The binder covers a surface where two stretches of the target meet: the end of a helix with the loop that follows it, and a strand that leads through a short loop into another helix. The target is an ArsR/SmtB family transcription factor from Haladaptatus, and the binder is a nanobody. However believable they look, all structures and binding effects described here are computed, not measured.

Target sequence: MVQSESRRLDAVFSALSDRKRRRIIDHLSKETDGTATVSELAALSDDPTHSQVHLRHVHLPRLNETKLVEYDARSETVRYRGNQSLEKVISCCLDSDPAL

Starting nanobody: QVQLQESGGGLVQAGGSLRLSCAASERIDSLYSVGWFRQGPGKEREFAAAIRIFNSYTYYADSVKGRFTISRDNDKNTVYLQMNSLKPDDTAVYYCAASKDFGGVGVNNERAYDYWGQGTQVTVSS

Computed backbone of the complex, before any changes:
Amino acid sequence: MVQSESRRLDAVFSALSDRKRRRIIDHLSKETDGTATVSELAALSDDPTHSQVHLRHVHLPRLNETKLVEYDARSETVRYRGNQSLEKVISCCLDSDPAL
Amino acid sequence: QVQLQESGGGLVQAGGSLRLSCAASERIDSLYSVGWFRQGPGKEREFAAAIRIFNSYTYYADSVKGRFTISRDNDKNTVYLQMNSLKPDDTAVYYCAASKDFGGVGVNNERAYDYWGQGTQVTVSS
């Protein structure tokens, strides 16, 4: 068993367990180039100011650990990367969420 | 190592319809995106339509939106481009393209795609 792949899989399922992170992944995967700024992602919530704080400190670091998403804190840009071996799991998870 | 084969091109009168097919040598589910690009006489190749396989989300150039529909049939390993209300300006060689990676460029950019078909000619007469 490859230890680094097992840890990444754990991080992916942990990231997908949160409704806000599922919304972020769904949104990014539908953008033409798979990217968004922190400000654009925050605008998806009812309270964009609080959302920016949670994005920078909680959600984007957690998503970045998965390698499904790349977060550049310097430019405040977020990019979807996906994962070929987990594509069906991610798709089923997002498709099962009625809010998406 | 994905091989793509287009078919369905031909001569059609303005206002008519054609359906292009792109048969893939691998399962459609192994791809990230499939796109259609076209190159008219004396023009640079331009984006027409794409589908992101992961979520089945579709993208269209403004010039074809509402007239063209991209779809897939996993059982036949085929992606289709249904082209309705064709205009002479739609005359072009149409290329199918595929990517296995959500690279750093958009699905409307040729550089997003690593695998290309040979192209099929569509000619729309007035």
């Amino acid at each position: 068993m490859v230890q680094s792949e097992s840890r990444r899989l754990d991080a992916v399922f942990s990231a997908l367990s949160d409704r806000k992170r599922r919304r972020i992944i769904d949104h990014l995967s539908k953008e033409t180039d798979g990217t968004a700024t922190v400000s654009e992602l925050a605008a998806l919530s009812d309270d964009p100011t609080h959302s920016q704080v949670h994005l920078r400190h909680v959600h984007l670091p957690r998503l970045n650990e998965t390698k499904l998403v790349e977060y550049d804190a310097r430019s405040e840009t977020v990019r979807y990367r996906g994962n070929q071996s987990l594509e069906k799991v991610i798709s089923c998870c997002l498709d099962s969420d009625p809010a998406l | 190592q994905v091989q793509l084969q287009e078919s369905g091109g031909g001569l059609v009168q303005a206002g008519g319809s054609l359906r292009l097919s792109c048969a893939a040598s691998e399962r459609i589910d192994s791809l990230y995106s499939v796109g259609w690009f076209r190159q008219g006489p004396g023009k640079e190749r331009e984006f027409a339509a794409a589908i992101r396989i992961f979520n089945s989300y579709t993208y269209y150039a403004d010039s074809v939106k509402g007239r063209f529909t991209i779809s897939r049939d996993n059982d036949k390993n085929t992606v289709y481009l249904q082209m309705n209300s064709l205009k002479p300006d739609d005359t072009a060689v149409y290329y199918c393209a595929a990517s296995k990676d959500f690279g750093g460029v958009g699905v409307n950019n040729e550089r997003a795609y690593d695998y290309w078909g040979q192209g099929t000619q569509v000619t729309v007469s007035s």

Residues are numbered sequentially along each chain, without an antibody scheme. At the start, the nanobody's CDR2 loop meets target Ser29 through Thr32 and the helix bearing Glu87. CDR3 reaches target Thr32, Tyr80 and Arg81, while CDR1 rests on Glu87. Each design adds mutations to the template, meaning the best design so far.

What happens with Y57E and Y59F, both in CDR2?

Prediction: The design scores far below the template. Both tyrosines originally lie against target Lys30, and binder Tyr59 also hydrogen bonds to that lysine's backbone and touches target Thr32. The mutant has no reliable placement. Glutamate might attract lysine, but apparently cannot make up for losing one ring and the other's hydroxyl.

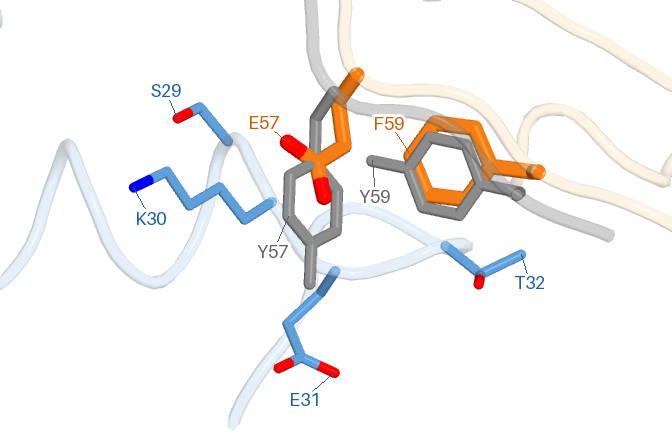
Y57E and Y59F beside target Lys30 and Thr32, with old side chains in gray, new ones in orange and target residues in blue. Only one of the repeated predictions is pictured each time, with dashes for its possible hydrogen bonds; a bond that most other predictions lack is treated as absent in the text.

How does CDR2 respond to F54L and Y57M?

Prediction: The pair is expected to hurt badly. Binder Phe54 nestles among target Ser29, Glu87, Ile90 and Ser91, while binder Tyr57 covers target Lys30. The replacements remain hydrophobic, yet no convincing complex emerges. A broad, flat ring may matter at one or both positions.

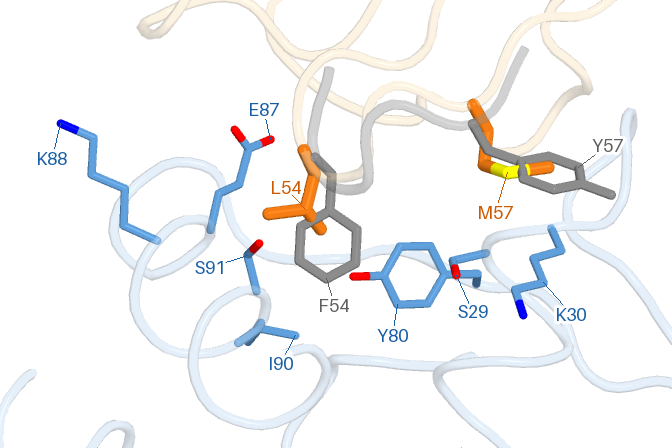
F54L and Y57M near target Ser29, Lys30, Glu87 and Ile90.

What follows from R52Q and Y59V in CDR2?

Prediction: These mutations are predicted to be very damaging. Binder Arg52 hydrogen bonds to the backbone of target Ser29, Glu31 and Thr32, and binder Tyr59 to that of Lys30. Glutamine and valine may be too short to reach this backbone, though the mutant's position is too uncertain to tell.

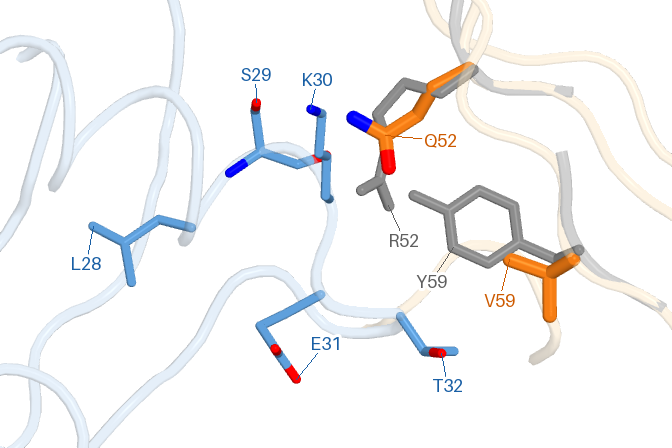
R52Q and Y59V overlaid on the template's pose, beside target Leu28 through Thr32.

What about D29P in CDR1 with R52Y in CDR2?

Prediction: This design also scores far below the template. Binder Asp29 only grazes target Lys88, whereas binder Arg52 bonds to the target backbone. No dependable new contacts can be assigned. Proline could distort CDR1, and tyrosine lacks arginine's charge and spread of hydrogen bond donors, so either mutation could be responsible.

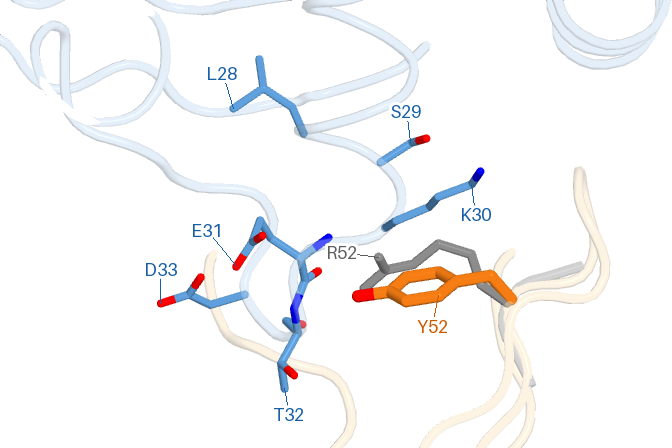
R52Y overlaid on the template's pose, near target Ser29, Glu31 and Thr32.

How do F102E and R111A in CDR3 fare?

Prediction: Together they are predicted to be advantageous, and this design becomes the template. Binder Phe102 lies against target Tyr80 and Arg81. Its replacement instead meets target Gly82, Asn83 and Gln84, hydrogen bonding to the backbone of Asn83 and Gln84. A carboxylate plausibly suits the exposed amides where a helix begins. Binder position 111 has no lasting contact before or after, but its contribution cannot be separated.

The nanobody also shifts. Its Phe47 gains contact with target Thr32, its Phe54 reaches target Lys88, and its Tyr59 bonds to the backbone of target Ser29, while its Arg52 loses the original backbone bonds.

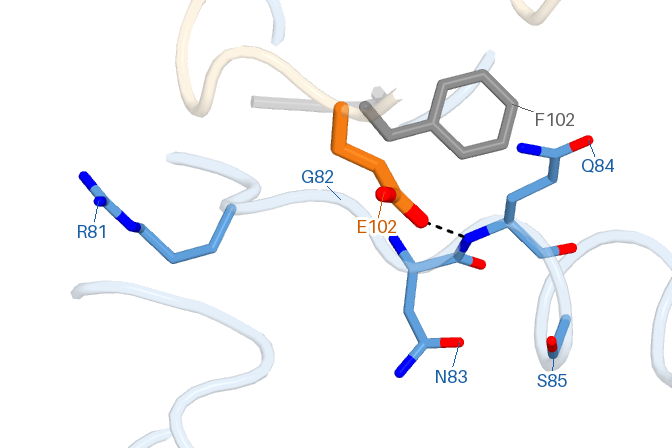
F102E near target Arg81 through Ser85, with the earlier binder placed on the new pose.

What do Y59L in CDR2 and N108Y in CDR3 do?

Prediction: They are expected to hurt severely. Binder Tyr59 bonds to target Ser29 and lies along Lys30, Glu31 and Thr32, while binder Asn108 touches target Thr32 and Asp33. The mutant finds no clear docking position. Leucine cannot supply the hydroxyl bond, and the new tyrosine may crowd the target loop.

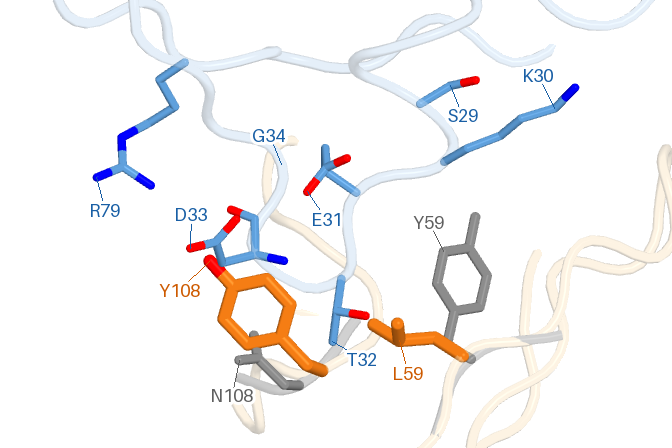
Y59L and N108Y overlaid on the template's pose, beside target Ser29 through Gly34.

How does Y32V in CDR1 combine with N55H in CDR2?

Prediction: The combination scores below the template. Binder Val32 touches target Asn83, Gln84 and Glu87 but lacks the tyrosine's hydrogen bond to Glu87. Binder His55, replacing an asparagine that only brushes target Ser91, bonds to target Tyr80 and Glu87 and rests on Ile90 and Ser91. Binder Ser30 and Arg52 gain bonds too, but Glu102 loses its packing on target Asn83 and Gln84 and its bond to Gln84. The losses may outweigh the gains.

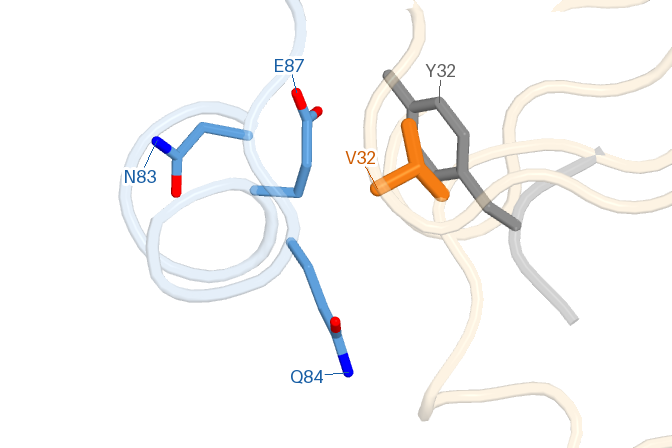
Y32V beside target Asn83, Gln84 and Glu87.

What comes of Y32F in CDR1 and Y57G in CDR2?

Prediction: The pair is predicted to be highly damaging. Phenylalanine lacks the hydroxyl with which binder Tyr32 can bond to target Glu87, and glycine removes the ring covering target Lys30. With no trustworthy complex for the mutant, the two losses cannot be weighed separately.

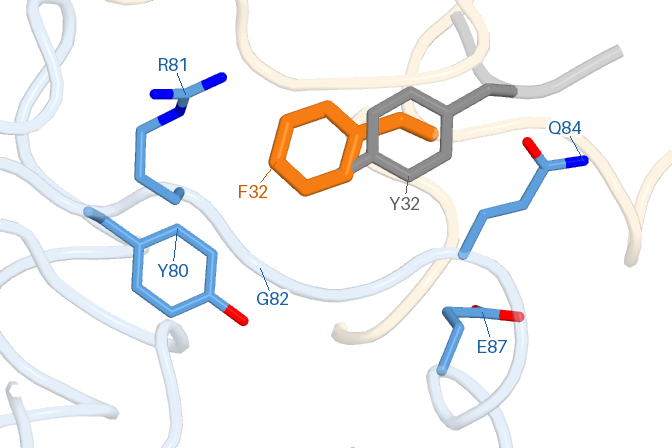
Y32F near target Gln84 and Glu87.

What is the effect of G106A and N108F in CDR3?

Prediction: The design scores far below the template. Binder Gly106 skims target Thr32, Asp33 and Gly34, and binder Asn108 sits against the same loop. Both mutations add nonpolar bulk beside a polar turn, which may explain why the nanobody no longer settles into a definite position.

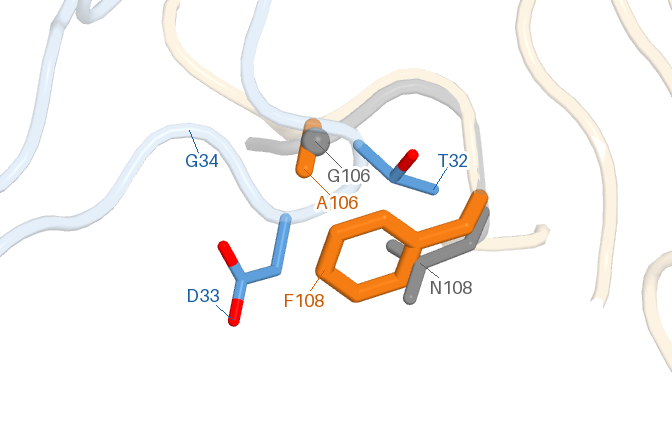
G106A and N108F overlaid on the template's pose, beside target Thr32, Asp33 and Gly34.

Where do F54L in CDR2 and K100Y in CDR3 lead?

Prediction: They are expected to hurt greatly. In this template, binder Phe54 leans on target Glu87, Lys88 and Ser91, while binder Lys100 hardly reaches target Gln84. The mutant's contacts are uncertain. Another setback involving leucine suggests that the helix prefers phenylalanine, although F54L has a partner mutation each time.

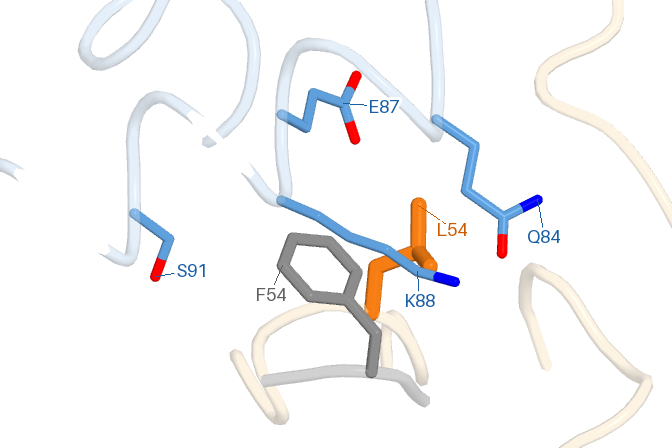
F54L overlaid on the template's pose, near target Glu87, Lys88 and Ser91.

How about Y57F in CDR2 with G106Y in CDR3?

Prediction: This pairing is predicted to be strongly damaging. Phenylalanine keeps a ring that could cover target Lys30, whereas tyrosine adds a large side chain where binder Gly106 passes target Thr32 through Gly34. Crowding there seems the likelier cause, but there is no reliable complex to confirm it.

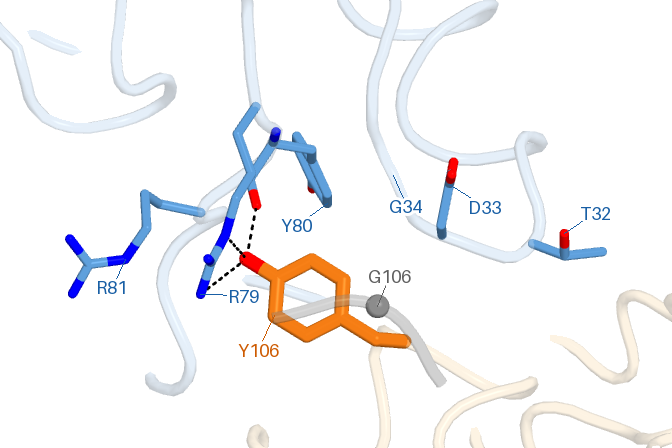
G106Y near target Thr32 through Gly34 and Arg79 through Arg81.

What if CDR2 carries Y57K and Y59E?

Prediction: The result scores far below the template. Flexible, charged chains replace the rings lying along target Lys30 through Thr32, and the hydroxyl that bonds to target Ser29 disappears. The nanobody cannot be placed with confidence. Besides the lost packing, binder Lys57 may repel target Lys30.

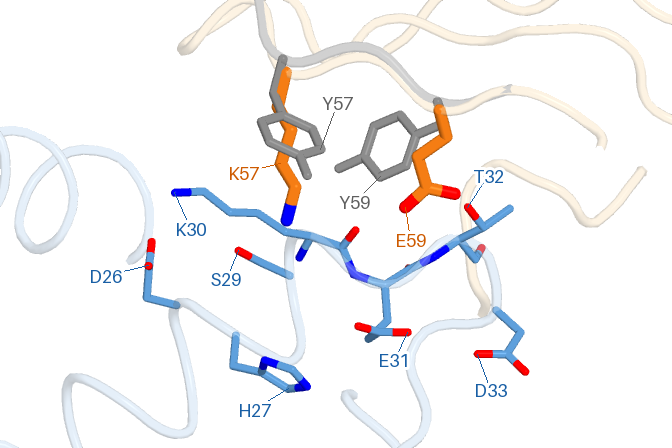
Y57K and Y59E overlaid on the template's pose, beside target Ser29 through Asp33.

What happens with S33T in CDR1 and D101G in CDR3?

Prediction: These mutations are expected to help, and both join the template. Neither position holds a steady contact with the target before or after. Nearby, the backbone of binder Gly104 gains a hydrogen bond to target Arg81, while binder Glu102 stops touching target Gly82. Glycine may let CDR3 bend more favorably, but the contacts do not settle the cause.

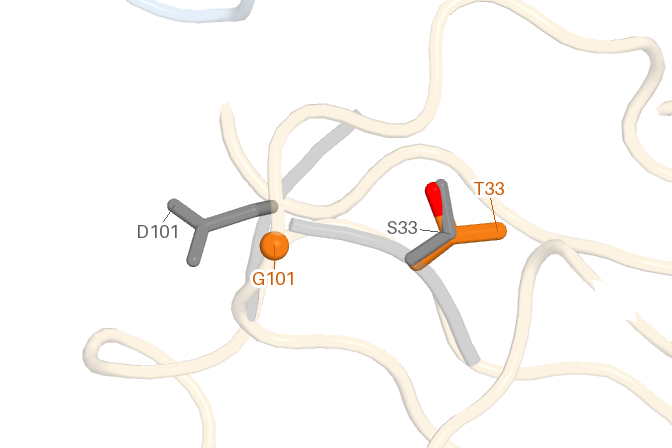
S33T and D101G, with no target residue near enough to draw.

How do F54R and Y59Q affect CDR2?

Prediction: They are predicted to be severely damaging. Binder Phe54 rests on target Glu87 and Lys88, and binder Tyr59 spans target Ser29 through Thr32. Arginine and glutamine offer hydrogen bonds, yet no credible arrangement results. Polar groups seem a poor substitute for one or both rings.

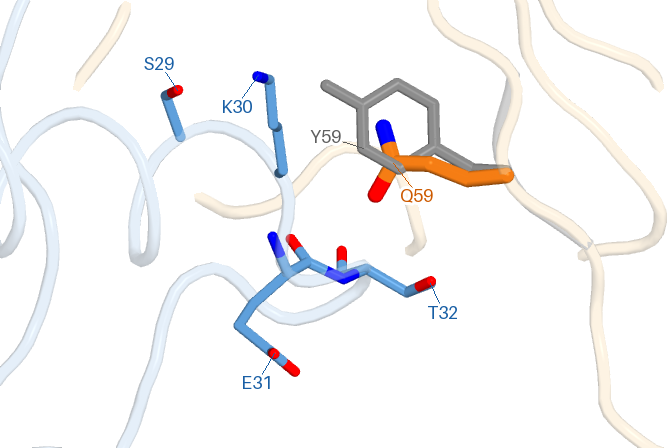
Y59Q overlaid on the template's pose, beside target Ser29 through Thr32.

What do Y57F in CDR2 and K100L in CDR3 bring?

Prediction: The pair is predicted to be tolerated, scoring about level with the template, and is not carried forward. Binder Phe57 covers target Lys30 just as tyrosine does. Binder Leu100 brushes target Gln84, where the lysine has no lasting contact. The hydroxyl of binder Tyr57 thus looks dispensable, which points to G106Y as the problem in the earlier pairing with Y57F.

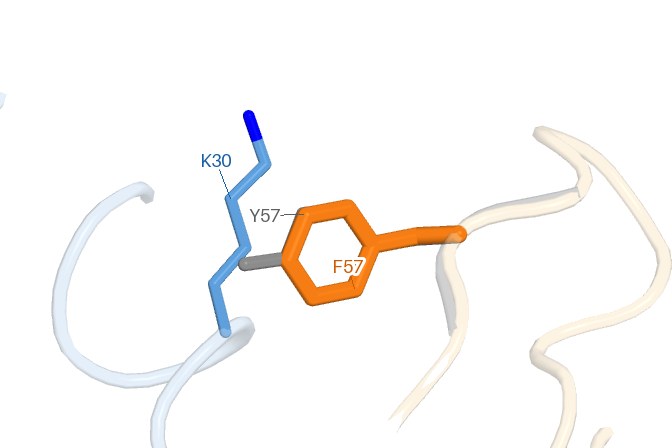
Y57F beside target Lys30.

How does the nanobody fare with R52N in CDR2 and G104N in CDR3?

Prediction: It scores below the template. By now, binder Arg52 bonds to the backbone of target Ser29 and forms a salt bridge with target Glu87. The shorter, neutral asparagine merely grazes target Ser91. Binder Asn104 touches target Arg81 without the glycine's backbone bond. Elsewhere, binder Asn55 gains target Asp95, but binder Tyr32 and Tyr59 lose their packing on target Gln84 and Glu31, respectively. The missing polar links plausibly account for the decline.

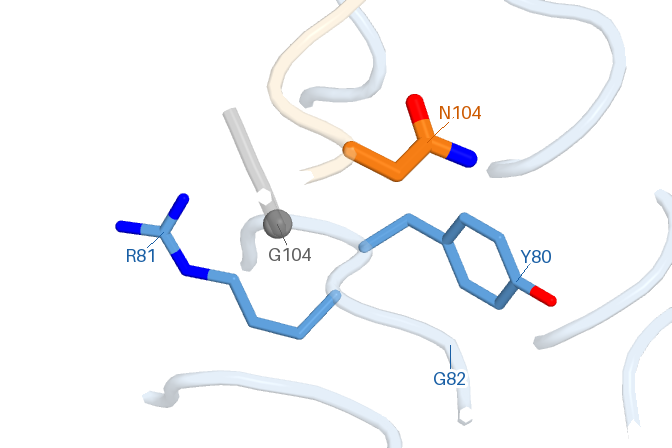
G104N beside target Tyr80, Arg81 and Gly82.

What results from L31W in CDR1 and N108L in CDR3?

Prediction: The mutations are expected to hurt badly. Binder Leu31 scarcely meets target Gln84, while binder Asn108 touches target Thr32 and Asp33 and shares a backbone hydrogen bond with Thr32. The mutant has no well-defined placement. Like tyrosine and phenylalanine, leucine may suit this polar loop poorly, though the bulky tryptophan could also be responsible.

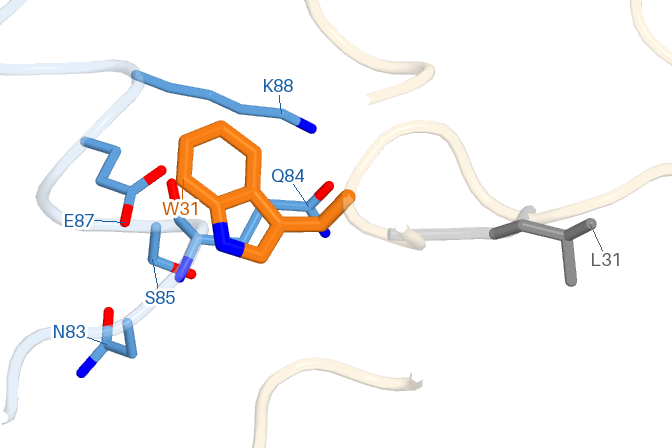
L31W overlaid on the template's pose, near target Gln84, Glu87 and Lys88.

What if CDR3 takes G104V and V107P?

Prediction: The change is predicted to be damaging. Binder Val104 keeps the backbone bond to target Arg81 and adds contact with Gly82. Binder Pro107 still touches target Thr32 but loses the valine's backbone bond to it. Proline has no amide hydrogen to donate, making it the more likely cause.

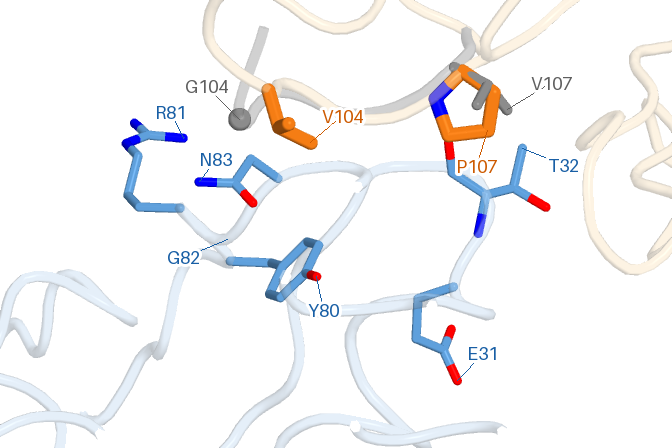
G104V and V107P near target Thr32, Arg81 and Gly82.

How does Y32G in CDR1 combine with K100L in CDR3?

Prediction: The design scores above the template and replaces it. Binder Gly32 gives up the tyrosine's hydrogen bond to target Glu87 and only skims Gln84 and Glu87. Binder Leu100, unlike the lysine, rests on target Gln84 and bonds with it backbone to backbone. Binder Arg52 gains packing on target Ser29 and Tyr80, and binder Phe54 trades target Lys88 for Ser29. Binder Phe47 loses target Thr32, and binder Gly104 loses its bond to target Arg81. Since K100L brings no gain alongside Y57F, removing binder Tyr32 may be what lets the leucine approach.

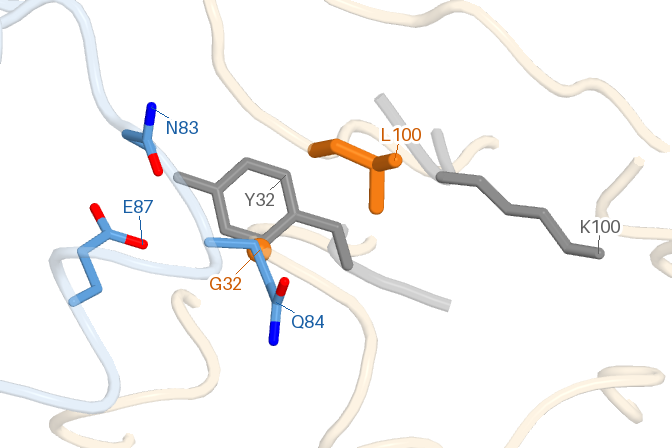
Y32G and K100L beside target Asn83, Gln84 and Glu87.

This is the best design overall, carrying Y32G, S33T, K100L, D101G, F102E and R111A. It scores far above the starting nanobody, and its interface is predicted with confidence.

Final nanobody: QVQLQESGGGLVQAGGSLRLSCAASERIDSLGTVGWFRQGPGKEREFAAAIRIFNSYTYYADSVKGRFTISRDNDKNTVYLQMNSLKPDDTAVYYCAASLGEGGVGVNNEAAYDYWGQGTQVTVSS

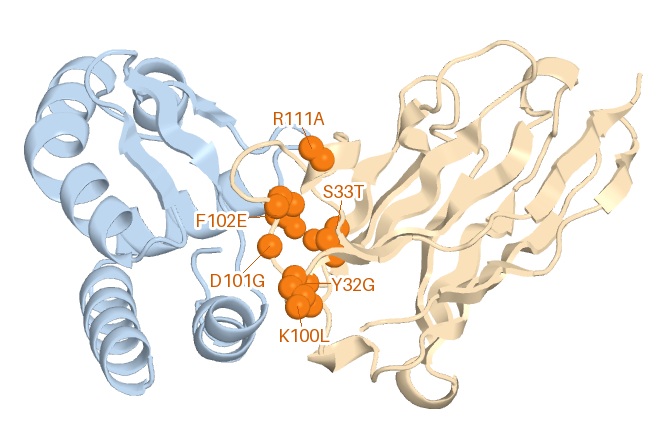
The whole final complex, with the target in pale blue, the binder in pale orange and side chains that differ from the start as orange spheres.

The predictions favor a binder that holds this target with CDR2 side chains and CDR3 backbone. Because the mutations come in pairs, preferences at single positions are inferences. In CDR2, the long, positive Arg52 links target Ser29 and Glu87, and binder Asn55 also bonds to Ser29. Binder Phe54 supplies a ring for the helix face around target Ile90 and Leu94. Binder position 57 appears to need an aromatic ring over target Lys30, with or without a hydroxyl, while position 59 favors tyrosine, which both packs and bonds to the target backbone.

In CDR3, the favored arrangement has backbone bonds from binder Leu100 to target Gln84, from binder Glu102 and Gly103 to target Arg81, and from binder Val107 to target Thr32, accompanied by glycines at binder positions 32 and 101. The glutamate's earlier bonds to target Asn83 and Gln84 are absent from the final model, so the need for its charge is uncertain. The predictions argue against removing the CDR2 rings, replacing binder Arg52, putting proline at binder position 107, or adding hydrophobic bulk at binder positions 106 and 108.